# Pairing a minibinder with a strand of a baseplate wedge protein

A protein surface that exposes the edge of a β-strand poses a mixed chemical problem. Its backbone groups need hydrogen-bonding partners in precise positions, while the surrounding side chains must be accommodated at the same time. On the target studied here, a baseplate wedge protein from unclassified Cleopatravirinae, those side chains included both hydrophobic and positively charged ones. All structures and all gains, losses and neutral effects described below were computed, not measured.

The target sequence, possibly a single domain of the protein, was: MMKICSKCKVPQDEANFHKSSSWCKLCKSLKYRAEYKSAPLSERPSRNIERERELNTARTKKHAKLNPKKRAARVAVRGMIPPVRCMGCCLEKKLEAHHDDYNKPKVVRWLCKECHTSWHMNNTPIE

The starting 63-residue minibinder was: MIRKFNAYILDENGRPIMQIMDIEADVEPDDEGKIIEYEGKRYLVEELKFDYPPPVIVLRELQ

Predicted complex (target, then binder):
């Protein structure tokens, strides 16, 4: 039986909810994690963070320059609230916005990195 | 009244497969169970939540 989580707004199996809860188990977990979030990022080595940021920025700029529709689709998803579970494997993971068709920027599948990579290995987005 | 919804699309087995933001549908709060058409495909309106901005609609693919 499907139930919409009041926090993430994604319909999910009732097994993903605690008894009498309107928030799915993952959203409750993220609420507690957010409450403990106040310190950890400031404790990371700053030199490693800067190097990782520089590498990611260069890849992002290269992709944006080569694929204008792809960049526009990524901008369109910035206001959307992602669900907590991958729409490919249903596992709780960090999710990426995926477009089957970059001409439809409001039509999104939220996939973990593994499912997103697998899709691209077997498919080509419509441009 | 035609409204814009944040739509979640389920396959025939009830698994979420897609999100479509700003889907336009002429659906009232008591229309759970209604069958609608979107882009040539038929969907069951499985759930409606009008107390969210934007309202949420859950659509299950038929056959």
């Amino acid at each position: 039986m499907m139930k919409i989580c009041s926090k993430c707004k994604v319909p999910q199996d009732e097994a993903n909810f605690h008894k009498s809860s309107s928030w799915c188990k993952l959203c409750k977990s993220l609420k507690y994690r957010a409450e403990y979030k106040s310190a950890p990022l400031s404790e990371r080595p700053s030199r490693n963070i800067e190097r990782e940021r520089e590498l990611n920025t260069a890849r992002t700029k290269k992709h944006a320059k080569l694929n204008p529709k792809k960049r526009a689709a990524r901008v369109a998803v910035r206001g959307m609230i992602p669900p907590v579970r991958c729409m490919g494997c249903c596992l709780e993971k960090k999710l990426e916005a995926h477009h089957d068709d970059y001409n439809k920027p409001k039509v999104v599948r939220w996939l973990c990195k593994e499912c997103h990579t697998s899709w691209h290995m077997n498919n080509t987005p419509i441009e | 009244m035609i409204r814009k919804f944040n739509a979640y699309i389920l396959d025939e087995n009830g698994r979420p497969i897609m999100q479509i933001m700003d889907i336009e549908a002429d659906v009232e709060p008591d229309d759970e169970g209604k069958i609608i058409e979107y882009e040539g495909k038929r969907y069951l309106v499985e759930e409606l939540k009008f107390d969210y901005p934007p309202p949420v609609i859950v659509l299950r693919e038929l056959q």

The binder's second strand ran alongside target residues K106 to W110, with backbone hydrogen bonds from binder Q19 to target V108 and from binder M21 to target K106. A script mutated the binder, and each variant was compared with the incumbent, the best design up to that point.

## The pairing strand and the lysines beside it

The first variant combined M18E and I20L. Both original side chains rested on target V107, and M18 also lay against target R109. The pair was predicted to weaken binding severely, and no reliable binding geometry emerged. Glutamate might seem a natural partner for arginine, but it probably replaced useful nonpolar contact with a charge that was costly to bury. The change in branching at position 20 may also have contributed.

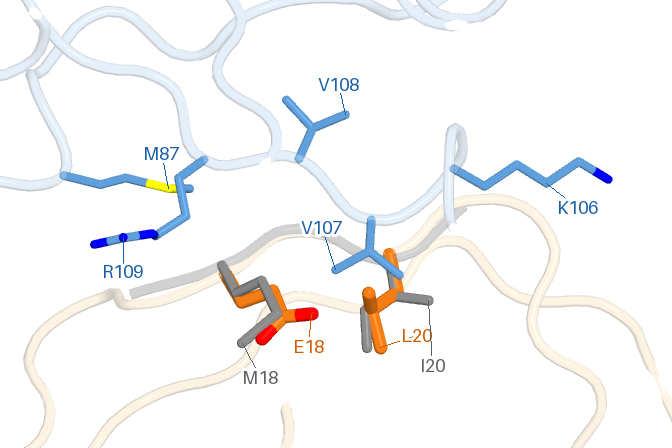
M18E and I20L, laid onto the earlier pose, are shown near target V107 and R109, with old side chains gray, new ones orange and target residues blue. The close-ups each come from a single predicted structure, whose polar contacts are dashed; only those that persist from model to model count as bonds in the text.

I23L and Y38W altered two residues that had no persistent contact with the target. Together they were predicted to strengthen binding, and the variant became the incumbent. L23 still made no steady contact, whereas W38, on the third strand, now lay against target V107. The larger indole plausibly extended the hydrophobic cover over that valine, although the two mutations were never separated.

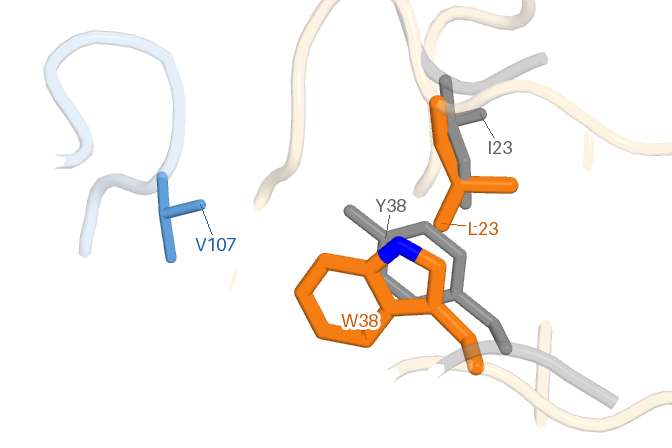
Y38W and I23L are shown with target V107.

E39D shortened a loop glutamate that both leaned on target K104 and formed a salt bridge with it. Predicted binding strengthened, and the mutation was carried forward. Aspartate gave up the packing but kept the salt bridge, and a backbone hydrogen bond appeared between binder I17 and target R109. The shorter acid may have satisfied the lysine while letting the strands settle together more fully.

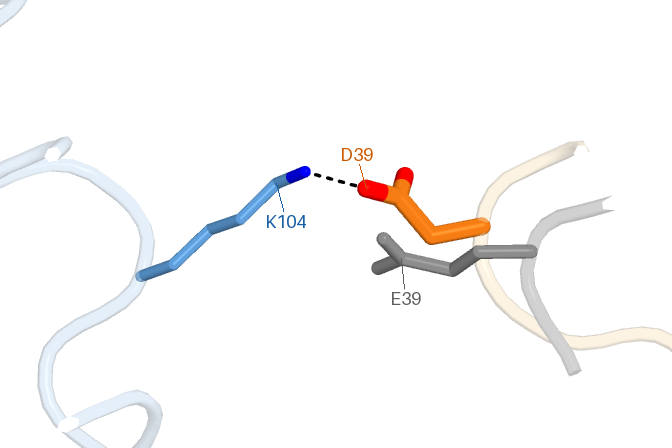
E39D is shown with target K104.

Next came Q19R with P53H. Besides its backbone pairing with target V108, Q19 hydrogen-bonded to target W110; P53 had no regular partner. The computed result was a large weakening of binding, with no dependable pose. Arginine is longer than glutamine and lacks its acceptor oxygen, so it probably fitted poorly, though an effect of H53 could not be excluded.

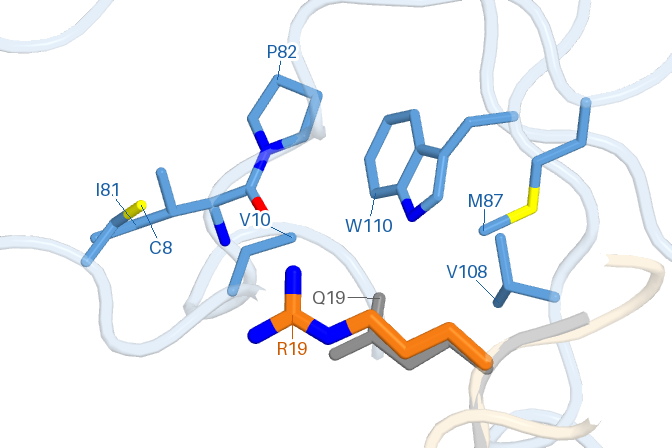
Q19R, laid onto the earlier pose, is shown with target residues including I81, V108 and W110.

Q19L, D22N and D39T changed the same glutamine and both aspartates that formed salt bridges, D22 with target K106 and D39 with target K104. This variant was predicted to weaken binding drastically and could not be placed on the target with confidence. It had removed a hydrogen-bonding amide and the charges complementing the lysines, and any of these losses could have mattered.

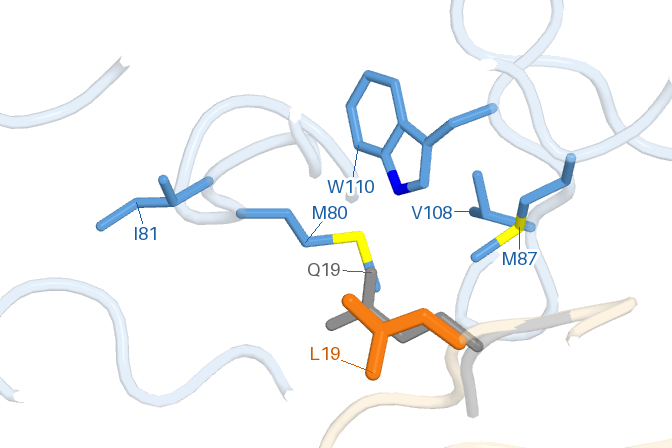
Q19L, laid onto the earlier pose, is shown with target M80, I81, M87, V108 and W110.

## The flanks of the strand pair

Y8D, I17L and Y52R were introduced together. Binder Y8 had lain on target V10 and P11, Y52 on target I4 and K9, and I17 made the backbone hydrogen bond to target R109. The combination was predicted to weaken binding. The binder shifted, neither new charged residue found a lasting partner, and L17 only grazed target M87 and R109. Binder Q19 gained contacts with target I81 and W110, but these apparently did not offset the lost aromatic packing and other losses, including that of binder M18 on target V107.

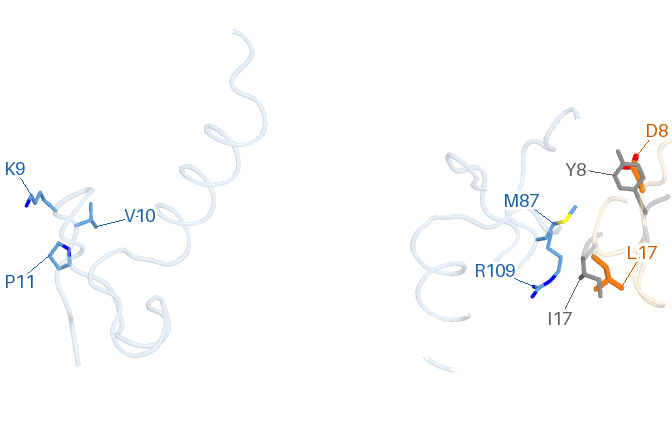
Y8D and I17L are shown with target K9, V10, P11, M87 and R109.

I17Y and I20M replaced the isoleucines that bonded to target R109 and covered target V107, respectively. Here the calculation pointed to weaker binding. M20 still reached the valine and binder W38 gained contact with target K104, but Y17 lay against R109 without the backbone hydrogen bond. That exchange may have been unfavorable, as may the loss of two β-branched residues, which tend to stabilize strands.

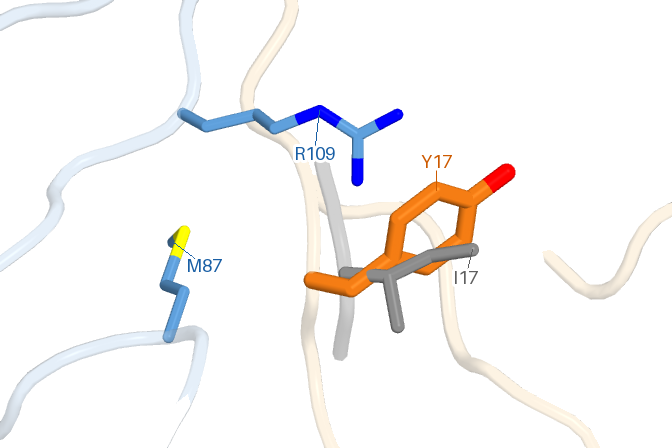
I17Y is shown with target M87 and R109.

G14F put an aromatic ring on a loop glycine that only brushed target M2. Predicted binding was essentially unchanged, and the incumbent was retained. F14 found no stable partner, while binder Y8, P16 and K49 lost contacts with target V10, M2 and I4, respectively. Those peripheral contacts therefore seemed to contribute little.

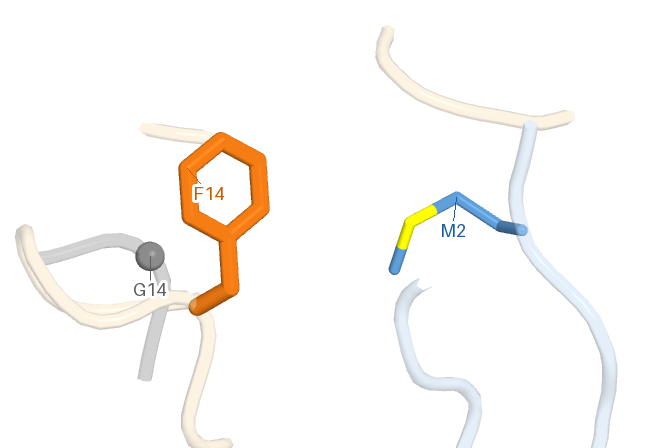
G14F is shown with target M2.

P16Q, I17Y and M18R rewrote three consecutive residues, which had touched target M2, bonded to target R109, and covered target V107 and R109, in that order. A steep weakening of binding was predicted, and no trustworthy pose remained. R18 would have brought a positive charge next to R109, but as with glutamate at this position, the accompanying mutations prevented a firm attribution.

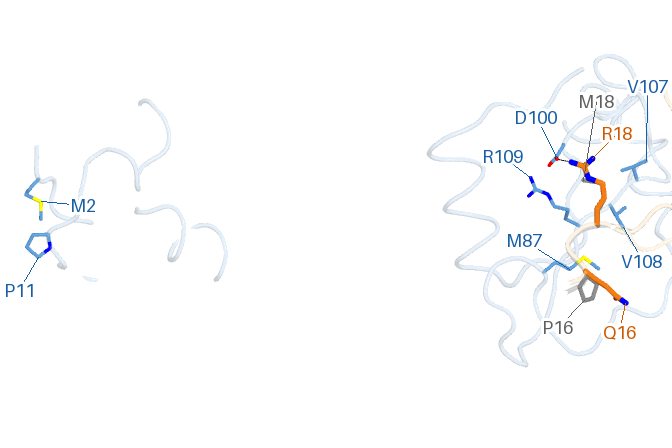
M18R and P16Q are shown with target residues including M2, V107 and R109.

I20F, made alone, enlarged one of the side chains resting on target V107. It was predicted to weaken binding. Phenylalanine still touched the valine, so the contacts offered no explanation. Since the variants carrying leucine or methionine here had also lost ground, the shape and strand preference of isoleucine may have mattered more than hydrophobic bulk.

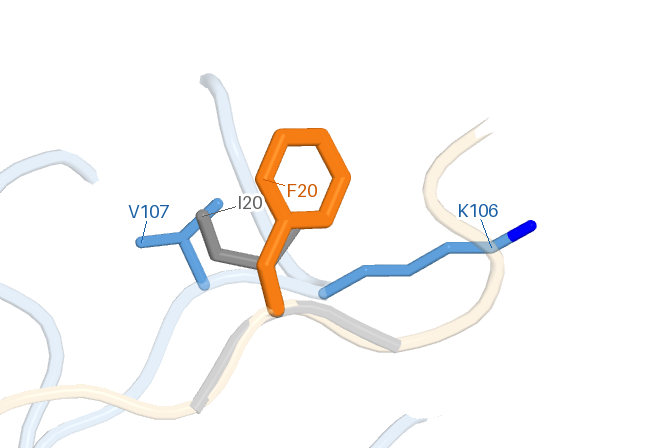
I20F is shown with target K106 and V107.

## The surface around target I81 and W110

N6R lengthened a first-strand residue that had made only glancing contact with target K9. The mutation was predicted to strengthen binding and was adopted. R6 lay against target I81, while binder Q19 gained a hydrogen bond to the I81 backbone and packing against target W110. Binder D22 stopped packing on target K106 but kept its salt bridge. The long arginine side chain probably helped seat this edge of the binder, bringing the glutamine closer to its partners.

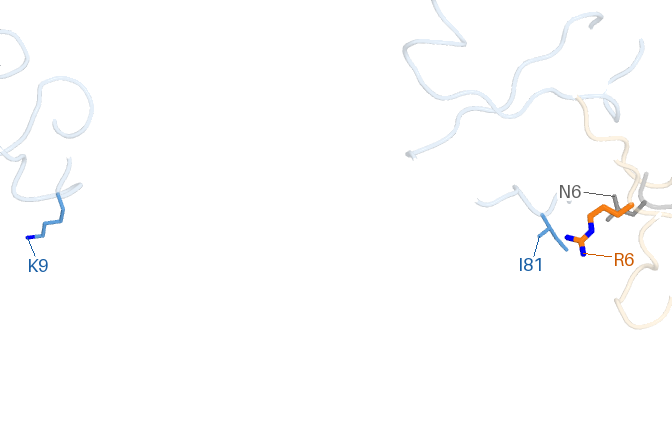
N6R is shown with target K9 and I81.

Q19F, D22E and D39E replaced that glutamine, now engaged with target I81, V108 and W110, and lengthened the acids paired with target K106 and K104. Binding was predicted to weaken sharply, with no credible pose. Both charges had been preserved, which cast suspicion on the bulky phenylalanine and its inability to replace the amide's hydrogen bonds. However, D39E also reversed an earlier gain, and D22E was never tested alone.

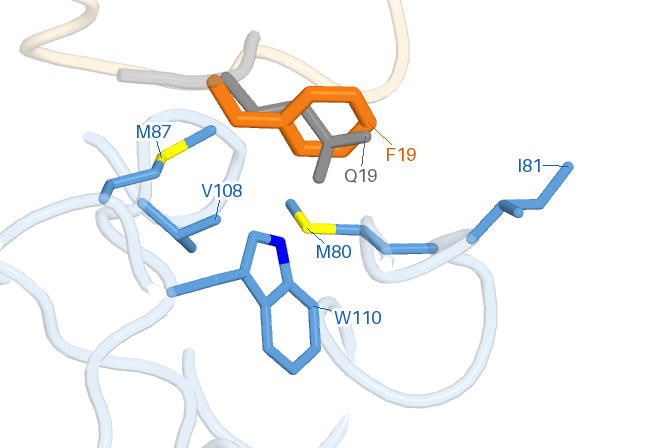
Q19F, laid onto the earlier pose, is shown with target M80, I81, M87, V108 and W110.

The next variant carried R15H, D31S and V58M. Of the original residues, only R15 had a steady contact, with target C90. The set was predicted to strengthen binding, and all three mutations passed into the incumbent. H15 stayed on C90, S31 and M58 made no lasting contact, and the pose shifted. In the new arrangement binder Y8 lay on target M87, and binder M21 touched target G79. The mutated residues' own contacts did not account for the gain.

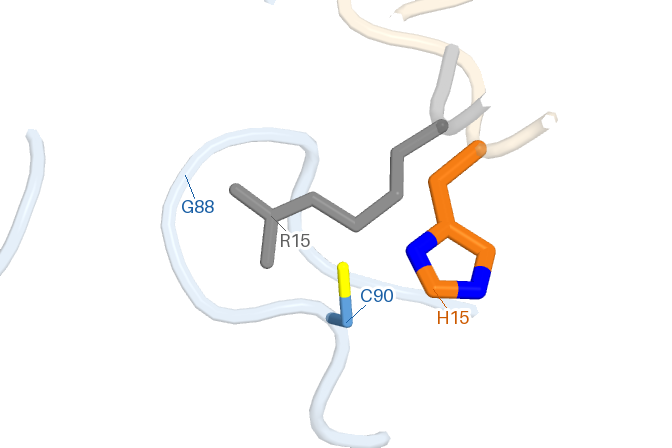
R15H is shown with target G88 and C90.

## The central glutamine and its neighbors

Q19A truncated a side chain that now packed against target M80 and W110 and hydrogen-bonded to both W110 and the I81 backbone. On its own, it was predicted to weaken binding greatly. Only the backbone bond to target V108 survived at this position, the binder moved, and its M21 left target G79. Strand pairing was evidently insufficient without the glutamine side chain, which suggested a common cause for the earlier losses involving position 19.

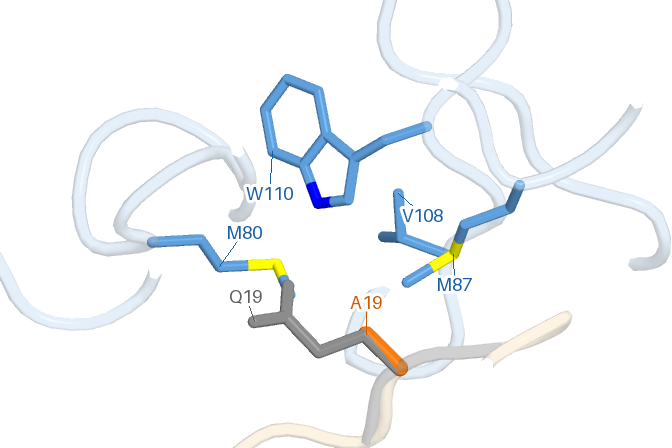
Q19A is shown with target M80, M87, V108 and W110, with the old binder laid onto the new pose.

R6I and Y8L substituted shorter aliphatic residues for those lying on target I81 and M87. The prediction was for much weaker binding. I6 no longer held contact with the target, and L8 scarcely reached M87. Binder Q19 lost its bond to the I81 backbone, and binder M21 exchanged target G79 for A76. Reach from the first strand appeared to matter more than hydrophobicity alone.

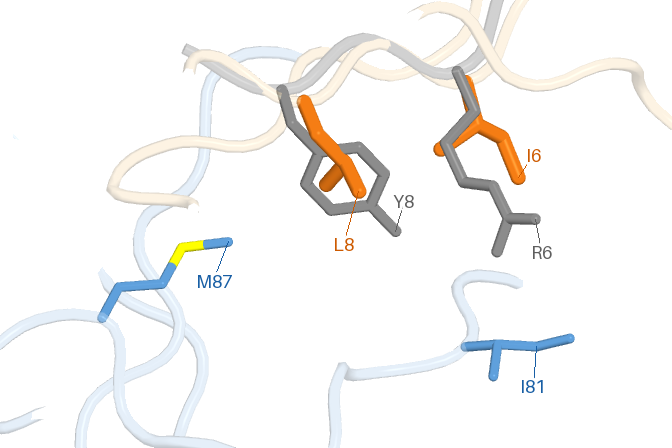
Y8L and R6I are shown with target I81 and M87.

I17V, I20F and D39G affected the residues engaging target R109, V107 and K104, respectively. They were predicted to weaken binding by a wide margin. V17 kept the backbone bond and F20 stayed on the valine, but the salt bridge to K104 vanished and binder W38 came away from V107. The loss exceeded that of I20F alone in an earlier incumbent, perhaps because glycine both removed the charge and loosened the loop beside W38.

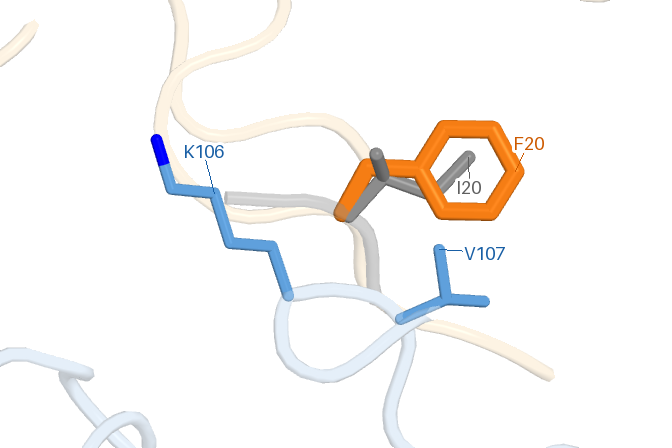
I20F is shown with target K106 and V107.

R6Y, I17M and M21A changed the arginine on target I81, the isoleucine bonded to target R109, and a methionine that covered target G79, M80 and K106. Computed binding was far weaker. The pose shifted, although the backbone bonds at positions 17 and 21 persisted, and Y6 lay on M80 and hydrogen-bonded to the I81 backbone. A21 still touched M80 and K106 but not G79. Lost methionine bulk was a plausible cause, though not an isolated one.

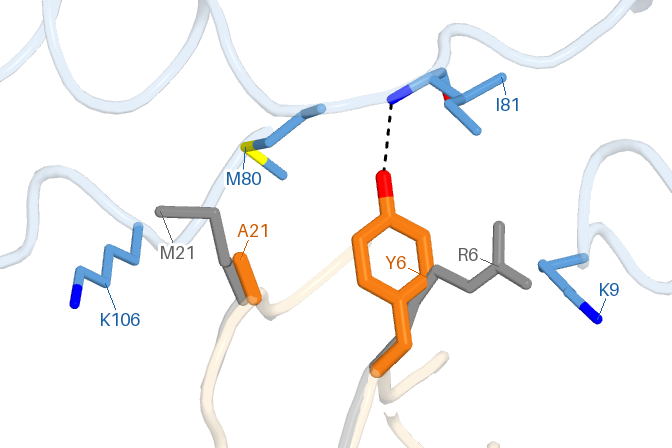
M21A and R6Y are shown with target K9, M80, I81 and K106, with the old binder laid onto the new pose.

Q19N shortened by one methylene the glutamine that linked target M80, I81, V108 and W110. It was predicted to weaken binding, though less than alanine had. Asparagine retained the V108 backbone bond and both kinds of contact with W110, but no longer reached M80 or the I81 backbone. The binder shifted, and its M21 again left target G79. The amide thus seemed to supply part of the benefit, and the length of glutamine the rest.

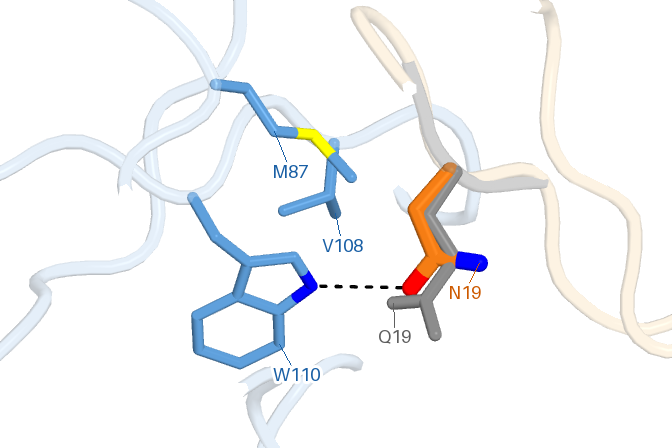
Q19N is shown with target M87, V108 and W110, with the old binder laid onto the new pose.

## The interface as a whole

The best design overall carried N6R, R15H, I23L, D31S, Y38W, E39D and V58M. It had a confidently modelled interface and was predicted to bind far more strongly than the starting design.

Its sequence was: MIRKFRAYILDENGHPIMQIMDLEADVEPDSEGKIIEWDGKRYLVEELKFDYPPPVIMLRELQ

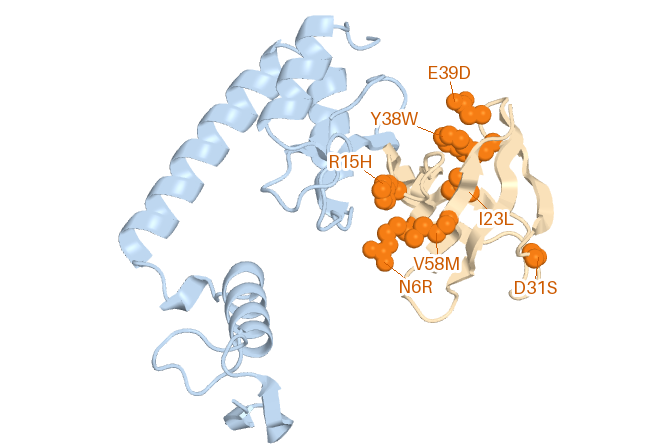
The final complex is shown with the target in pale blue, the binder in pale orange and the side chains that differ from the start as orange spheres.

The predictions favored a binder whose strand paired through positions 17, 19 and 21 with target R109, V108 and K106. The clearest side-chain preference was glutamine at 19, long enough to bond to both target W110 and the I81 backbone. Around it, the favored design covered target V107 with M18, I20 and W38, and target G79 and M80 with M21. Long side chains at 6 and 8, arginine and tyrosine, reached target I81 and M87. Aspartates at 22 and 39 complemented target K106 and K104, with aspartate preferred to glutamate at 39.

Single mutations argued against shortening Q19 or placing phenylalanine at 20. Combined mutations argued, less firmly, against any other replacement of Q19, a charge at 18, smaller side chains at 6, 8 and 21, and removal of the acids facing the lysines.